Scientist: Let's begin with the starting design and how it sits. The target is the small ribosomal subunit protein bS6 from Spirochaetales, possibly just one domain of it, and the binder is a nanobody.
Target sequence: MRLYELVCAFRVQEGRDAAGIEAVKQILSDAEAVITSEDDMGDREFAYEVKKETRGRYRLFTVQLNQEKLPGIEEALKLHSEVLRFLFVLKEK
Starting binder sequence: QVQLVESGGGLVQAGGSLRLSCAASGFTVSNRTMYWYRQAPGKEREWVAAILSGSGRTEYADSVKGRFTISRDNAKNTVYLQMNSLKPEDTAVYYCYVIPGRSYWGQGTQVTVSA

Modelled complex:
């Protein structure tokens, strides 16, 4: 298991960020990841429109996961309509 | 309907032990990663321990490693947190947590460790 930071951007309208956050947590849970912390990173504007949105609500997840699971997690996140953007960063130690 | 009910909290002197229980219903505990979190007064809720689905591999926050043990009893559909060598800094409300489609929290059980 390796420690990662996962930054996700969610839709801001009508509190839709809650649906996206739960989707990310379910995707991580299905891959047997351990969510060790979460932080709200605030709202930011995109340089380009993403999935019909010009801004997103950012959240940081700190997760332990098996790196072999990472491609499957990334594919699921990419395809999910409630997840606008994501980025994994390996957090050594 | 998913439900988590924590029990086993109480007042204990530093150096003592407690065993917390999380009785689960609406899902099978071995099929999901199960978590313990805690929240001390004036602080944010923090992760304590997890037991992974299937294999039952365990993970711990550094602050409790070597003192706390998470386990499960599949026949009783219950997760435990054995807390040894308790410190005043362990004083908190302890919560069981799971994500079977969406997040569910228990109501919590208070642990108070006196000096």
């Amino acid at each position: 298991m390796r420690l990662y930071e996962l930054v996700c951007a969610f839709r801001v309208q009508e509190g839709r960020d809650a649906a996206g956050i739960e989707a990310v947590k379910q995707i991580l849970s299905d891959a047997e990841a351990v969510i060790t912390s979460e932080d709200d990173m605030g709202d930011r504007e995109f340089a380009y429109e993403v999935k019909k949105e010009t801004r997103g609500r950012y959240r940081l997840f700190t997760v332990q996961l098996n790196q072999e699971k990472l491609p499957g997690i990334e594919e699921a996140l990419k395809l999910h309509s409630e997840v606008l953007r994501f980025l994994f960063v390996l957090k050594e130690k | 309907q998913v439900q988590l009910v924590e029990s086993g909290g109480g007042l204990v002197q530093a150096g003592g032990s407690l065993r917390l229980s999380c009785a689960a219903s609406g899902f099978t505990v071995s099929n999901r990663t199960m978590y313990w979190y805690r929240q001390a007064p004036g602080k944010e809720r923090e992760w304590v321990a997890a037991i992974l689905s299937g294999s039952g591999r365990t993970e711990y926050a550094d602050s409790v490693k070597g003192r706390f043990t998470i386990s499960r009893d599949n026949a009783k559909n219950t997760v435990y947190l054995q807390m040894n060598s308790l410190k005043p800094e362990d004083t908190a409300v302890y919560y069981c947590y799971v994500i079977p489609g969406r997040s569910y929290w228990g109501q919590g059980t208070q642990v108070t460790v006196s000096a």

Colleague: Residue numbers simply run along each chain, so they aren't standard antibody numbers. In the modelled complex, the nanobody covers the target's strand residues V34, I35 and T36, the neighboring loop residues E32 and A33, and a helix carrying E22, K25 and Q26. Binder Y35, in CDR1, lies on V34 and I35, and its side chain hydrogen-bonds to the backbone of A33 and I35. Framework residues Y37 and W47 support that same strand, as does A50. In CDR2, L52 packs against E32 and V34, S53 hydrogen-bonds to E32, and R57 rests on M1. CDR3 takes the helix: Y97 bonds to K25, I99 packs on K25, and G101 and S103 hydrogen-bond through their backbones to Q26 and E22. S103's side chain also reaches E22. One blemish is binder E44, which sits near the target's D39, another acid.

Scientist: How far can I trust the comparisons?

Colleague: Structures and binding changes alike are a computational model's predictions; none of them has been observed in an experiment.

Scientist: First mutation, then: P100A, in CDR3. Claim: this variant is a better binder than the starting design. Agree or disagree?

Colleague: Agree; it is predicted to bind better, so A100 is carried forward. Residue 100 only grazes the target's Q26, before and after. The visible change is next door, where I99 now packs on Q26 as well as K25. Proline is rigid, so alanine may let the loop settle more closely, though that is an inference.

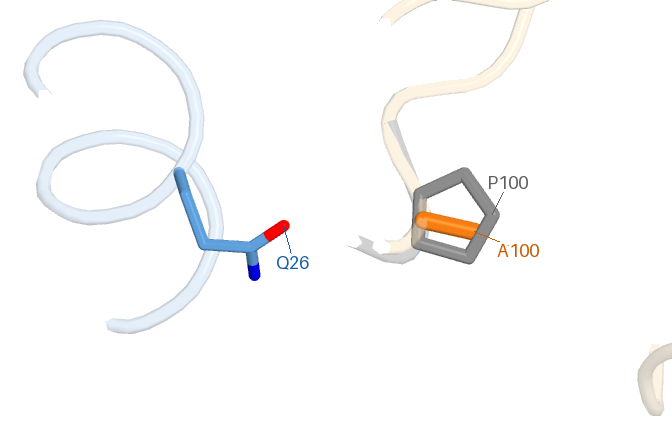
Close-up of P100A, with the old side chain gray, the new one orange and the target's Q26 blue. The close-ups each come from a single predicted structure, whose polar contacts are dashed; some don't hold up in repeat predictions, and the text doesn't count them.

Scientist: Next is E59T, at the edge of CDR2. Briefly: E59T and binding?

Colleague: Improves it, by prediction, and T59 joins A100 in the best design so far. E59 made only glancing contact with the target's M1, V34 and Q64. T59 packs on V34 and Q64 and hydrogen-bonds to Q64. A small, uncharged side chain with both a methyl and a hydroxyl probably suits this mixed patch better than a charged one.

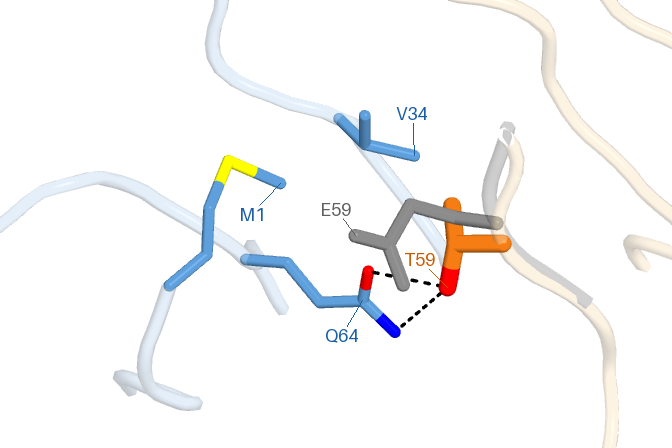
Close-up of E59T beside the target's M1, V34 and Q64.

Scientist: Now Y35L, in CDR1. Is that variant a stronger binder than the best design so far?

Colleague: No, it is predicted to be far weaker, so Y35 stays. The tyrosine packs on the target's V34 and I35 and hydrogen-bonds to the backbone of I35. Leucine only brushes those two residues and has no polar group to replace the bond, which is the likely reason. Elsewhere, L52 loses its packing on V34, and Y97 its bond to K25.

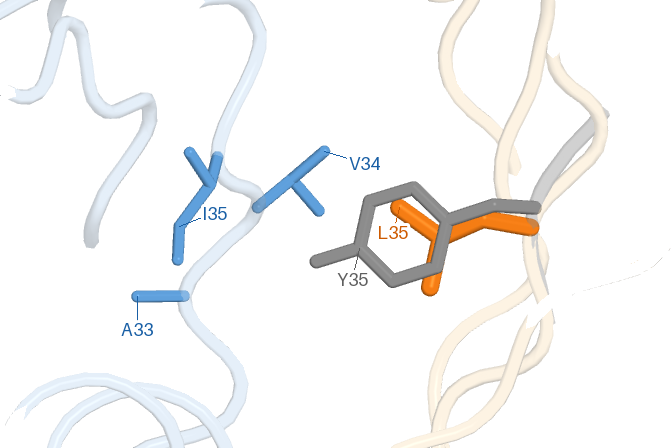
Close-up of Y35L beside the target's A33, V34 and I35.

Scientist: What about keeping an aromatic there? Y35W comes together with A100I in CDR3. Does the pair sacrifice binding strength?

Colleague: Yes, a large amount of it is expected to be lost, and neither mutation is kept. W35 still packs on the target's V34 but gives up I35, both the packing and the backbone hydrogen bond. I100 touches Q26 as lightly as A100 did, and Y97 loses its bond to K25. Tryptophan's extra bulk may be a poor fit, but the two mutations can't be separated here.

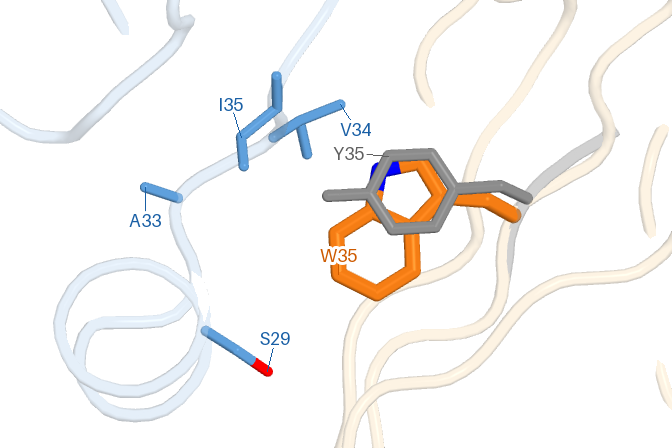
Close-up of Y35W beside the target's S29, A33, V34 and I35.

Scientist: Next, L52V in CDR2 with G101H in CDR3. Does this variant enhance binding of the nanobody to bS6?

Colleague: No, the model has it reducing binding, so L52 and G101 remain. In the best design so far, L52 packs on the target's M1 and V34; the shorter V52 packs on E32 instead. H101 just grazes Q26, without the backbone hydrogen bond G101 made, and S53 loses its bond to E32. Swapping glycine for a bulky residue may disturb the loop, but the blame can't be divided between the two.

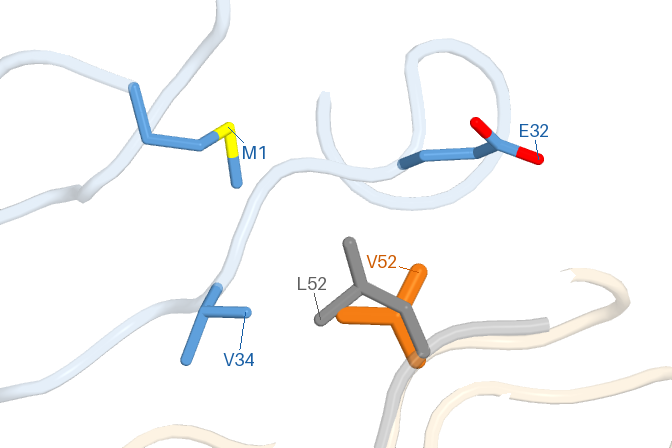
Close-up of L52V beside the target's M1, E32 and V34.

Scientist: I99L is a subtle one in CDR3, same atoms in a different shape. Claim: the variant binds better than the best design so far. Agree or disagree?

Colleague: Disagree; it is predicted to bind far worse, and I99 is retained. I99 packs on the target's K25, Q26 and S29, while L99 keeps K25 and Q26 but loses S29. Y97's bond to K25 goes too. Since the two side chains are equally greasy, shape is the likelier cause: isoleucine branches right beside the backbone, leucine further out.

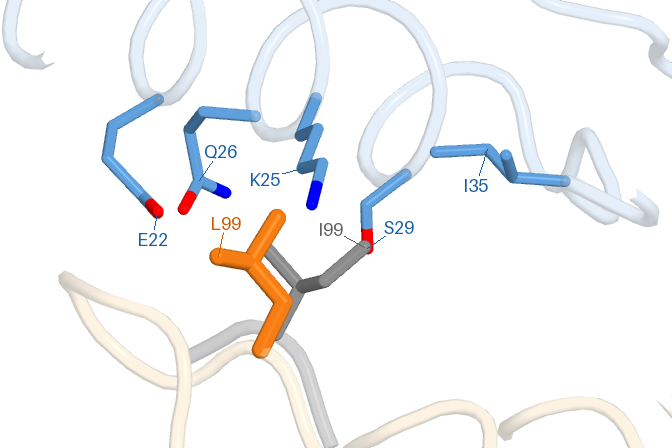
Close-up of I99L beside the target's E22, K25, Q26, S29 and I35.

Scientist: Then its neighbor Y97, also facing K25. Briefly: Y97W and binding?

Colleague: Impairs it, according to the model, so Y97 stays. The tyrosine hydrogen-bonds to the target's K25; the tryptophan packs on K25 instead, and Y35 picks up a bond to the backbone of A33. Those contacts don't clearly explain the loss. The larger ring may simply be harder to accommodate.

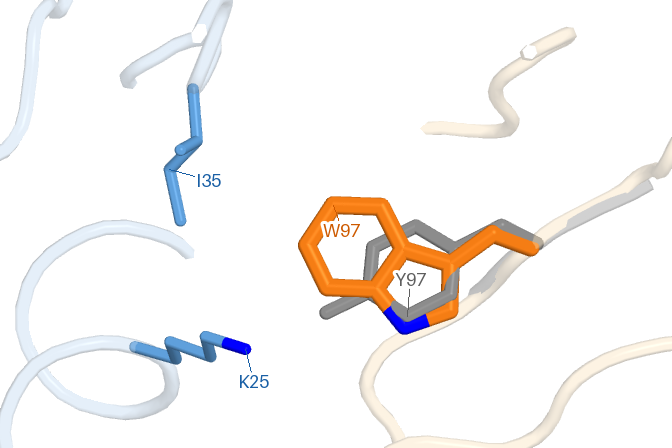
Close-up of Y97W beside the target's K25 and I35.

Scientist: Two tyrosines now, I99Y and R102Y, both in CDR3. Is this variant a stronger binder than the best design so far?

Colleague: No, far weaker by prediction, and both mutations are dropped. Y99 keeps the packing on the target's K25, Q26 and S29 and even adds hydrogen bonds to E22. Y102 grazes E22, where R102 had lightly touched E22 and Q26. S103 gains a bond to K25, but the loop loses Y97's bond to K25 and the backbone bonds from G101 to Q26 and from S103 to E22. Two bulky rings may push the loop out of its earlier arrangement; which one matters more is unknown.

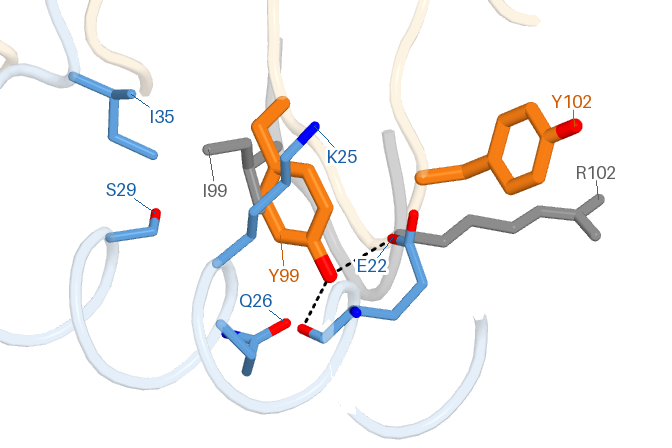
Close-up of I99Y and R102Y beside the target's E22, K25, Q26, S29 and I35.

Scientist: Back to a small change at the same place: I99V. Does it sacrifice binding strength?

Colleague: No, strength is predicted to be about the same, so the best design so far keeps I99. V99 still packs on the target's K25, Q26 and S29. Valine is slightly smaller but branches beside the backbone just as isoleucine does, which probably lets it fill the same spot.

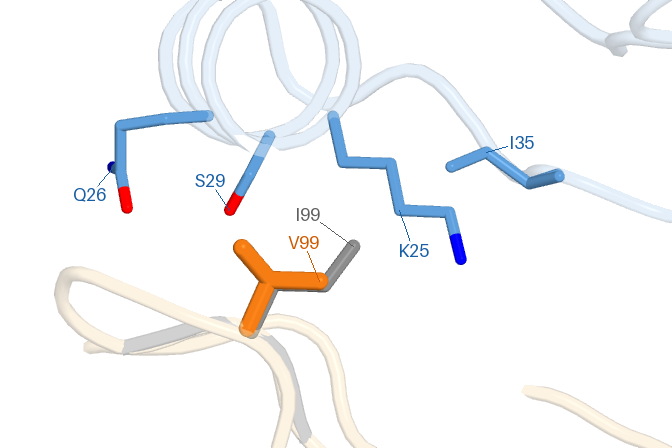
Close-up of I99V beside the target's K25, Q26, S29 and I35.

Scientist: Next, R32Q in CDR1 with S53D in CDR2. Does this variant enhance binding?

Colleague: No, it is expected to reduce binding severely, and R32 and S53 stay. The model can't place this variant reliably on the target, so there are no new contacts to read. Before the change, R32 only grazed the target's Q26, while S53 hydrogen-bonded to E32. An aspartate at 53 would bring a negative charge close to the acidic E32, a plausible source of repulsion, but R32Q may contribute as well.

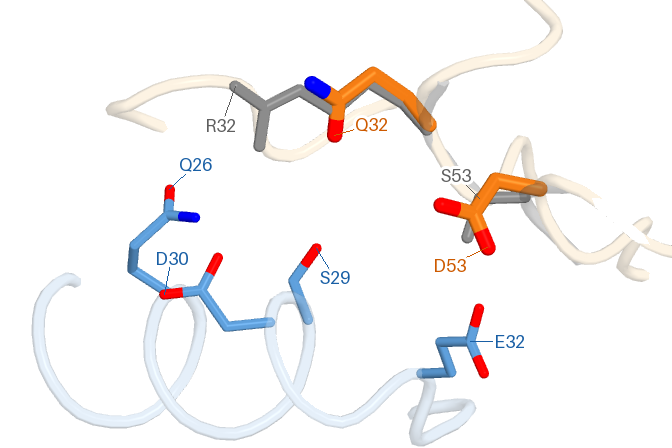
Close-up of S53D and R32Q, laid onto the earlier design's pose, beside the target's Q26, S29, D30 and E32.

Scientist: Two changes in CDR1: V29I and T33V. Claim: the variant is a better binder than the best design so far. Agree or disagree?

Colleague: Agree; better binding is predicted, and I29 and V33 are both carried forward. Residue 29 has no lasting contact with the target either way. T33 just grazed V34, whereas V33 packs on E32, and L52 shifts its packing from V34 to E32. A greasier residue at 33 may sit well against the carbon chain of E32, but V29I could be helping indirectly.

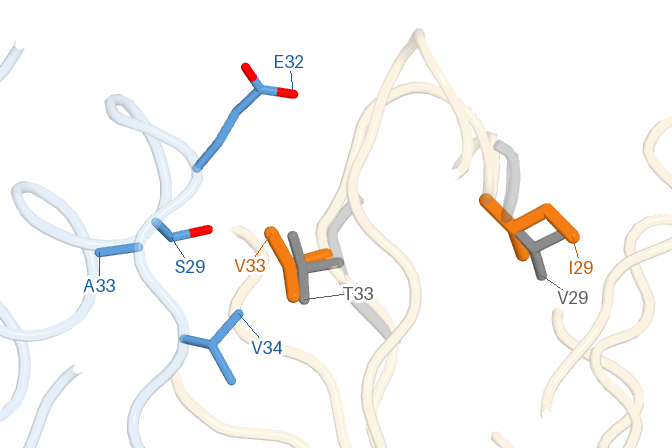
Close-up of T33V and V29I beside the target's S29, E32, A33 and V34.

Scientist: With those in place, L52I in CDR2. Briefly: L52I and binding?

Colleague: No real effect, by prediction, so L52 is left alone. L52 packs on the target's M1 and E32; I52 only skims E32 and V34. Meanwhile R57 now packs on M1, which may make up for what residue 52 gives away.

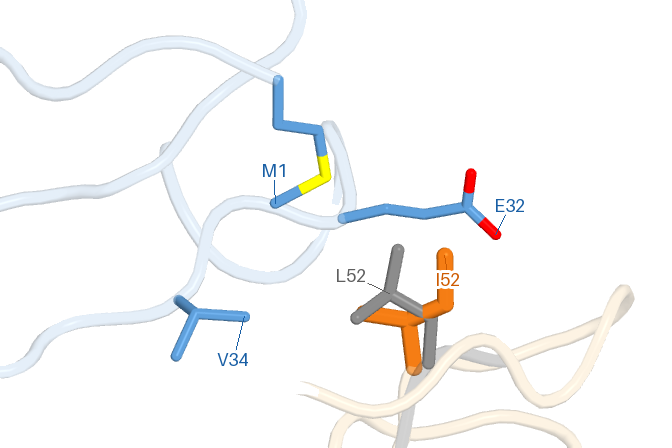
Close-up of L52I beside the target's M1, E32 and V34.

Scientist: Also in CDR2, S53G together with R57V. Is this variant a stronger binder than the best design so far?

Colleague: No, it is predicted to be far weaker, and S53 and R57 stay. Again the model finds no dependable placement. S53 had hydrogen-bonded to the target's E32, and glycine has no side chain to do that. R57 had only a light touch on M1, and valine removes its positive charge. The lost bond is a reasonable suspect, but the pair doesn't isolate it.

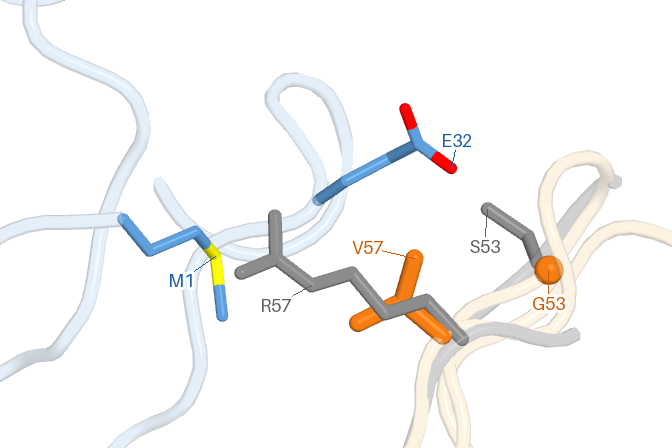
Close-up of S53G and R57V, laid onto the earlier design's pose, beside the target's M1 and E32.

Scientist: Now V33T and T59E, which put back the starting residues at both positions. Does that sacrifice binding strength?

Colleague: Yes, a great deal of it in the model, so V33 and T59 remain. T33 has no lasting contact, where V33 packed on the target's E32. E59 merely skims M1, V34 and Q64, losing the packing and hydrogen bond T59 made there. L52 also lets go of M1 and E32. The T59E half fits the earlier gain from E59T alone; the share due to V33T stays open.

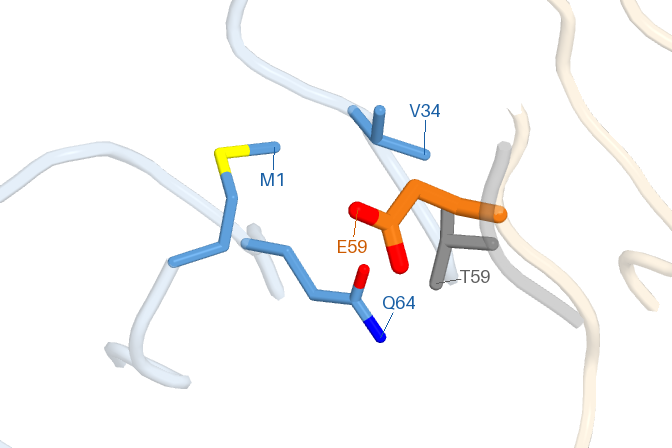
Close-up of T59E beside the target's M1, V34 and Q64.

Scientist: Y97F removes just the hydroxyl from that CDR3 tyrosine. Does it enhance binding to the target?

Colleague: No, binding is predicted to be essentially unaltered, and Y97 is kept. The tyrosine's hydrogen bond to the target's K25 disappears, and F97 has no lasting contact of its own. So that bond seems to contribute little; perhaps an aromatic ring of this size is enough.

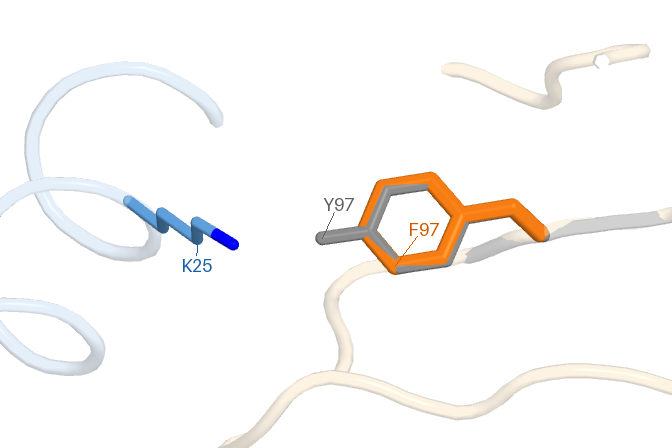
Close-up of Y97F beside the target's K25.

Scientist: And Y35F in CDR1 with L52P in CDR2. Claim: this variant binds better than the best design so far. Agree or disagree?

Colleague: Disagree; far worse binding is predicted, and Y35 and L52 stay. No trustworthy placement emerges. Phenylalanine lacks the hydroxyl that let Y35 bond to the backbone of the target's I35, and proline is a rigid replacement for L52, which packed on M1 and E32. Either could be responsible.

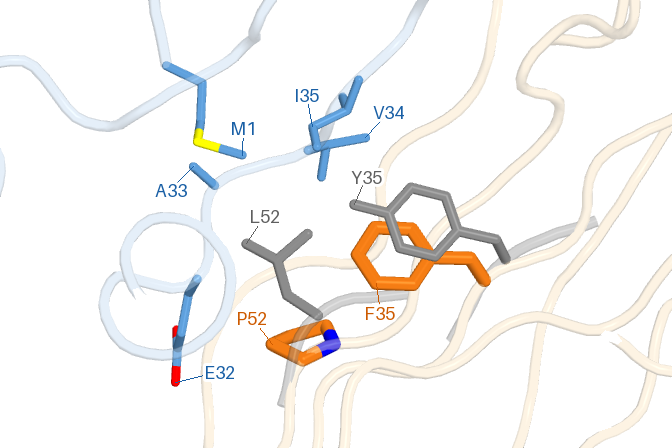
Close-up of Y35F and L52P beside the target's M1, E32, A33, V34 and I35.

Scientist: So which design finishes as the best?

Colleague: The one carrying V29I, T33V, E59T and P100A. It is predicted to bind far better than the starting design, with a confidently modelled interface.
Final binder sequence: QVQLVESGGGLVQAGGSLRLSCAASGFTISNRVMYWYRQAPGKEREWVAAILSGSGRTTYADSVKGRFTISRDNAKNTVYLQMNSLKPEDTAVYYCYVIAGRSYWGQGTQVTVSA

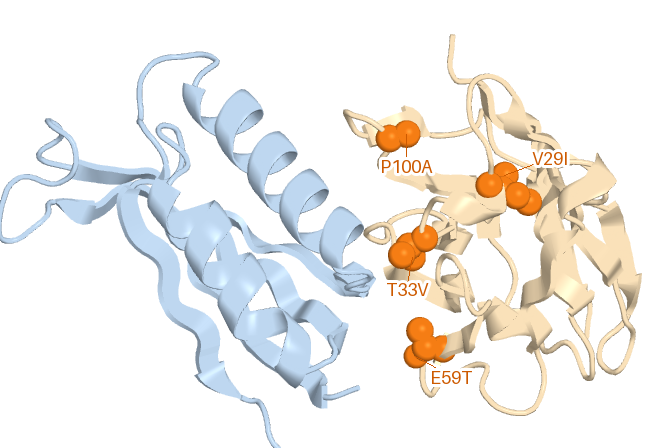
The whole final complex, with the target pale blue, the binder pale orange and the side chains that differ from the start shown as orange spheres.

Scientist: What does this target want from a binder?

Colleague: On its exposed strand, the predictions favor tyrosine at 35, packing on V34 and I35 and bonding to the I35 backbone. Leucine alone is costly there; tryptophan and phenylalanine also fare badly, but only alongside other mutations. Y37, W47 and A50 support the same strand and were never varied.

Around E32 and Q64, the model favors a small, neutral, hydrogen-bonding threonine at 59 over glutamate. Valine at 33 looks useful, though it arrived with V29I. Position 52 accepts leucine or isoleucine. Serine at 53 looks worth keeping for its bond to E32, though its replacements were never tested alone, and an added acid there seems risky.

Against the helix, 99 wants isoleucine or valine, not leucine. Position 97 takes tyrosine or phenylalanine, but tryptophan is too much. Alanine beats proline at 100. G101 and S103 offer backbone bonds to Q26 and E22, so bulky changes in that loop are best avoided, even when they promise new contacts.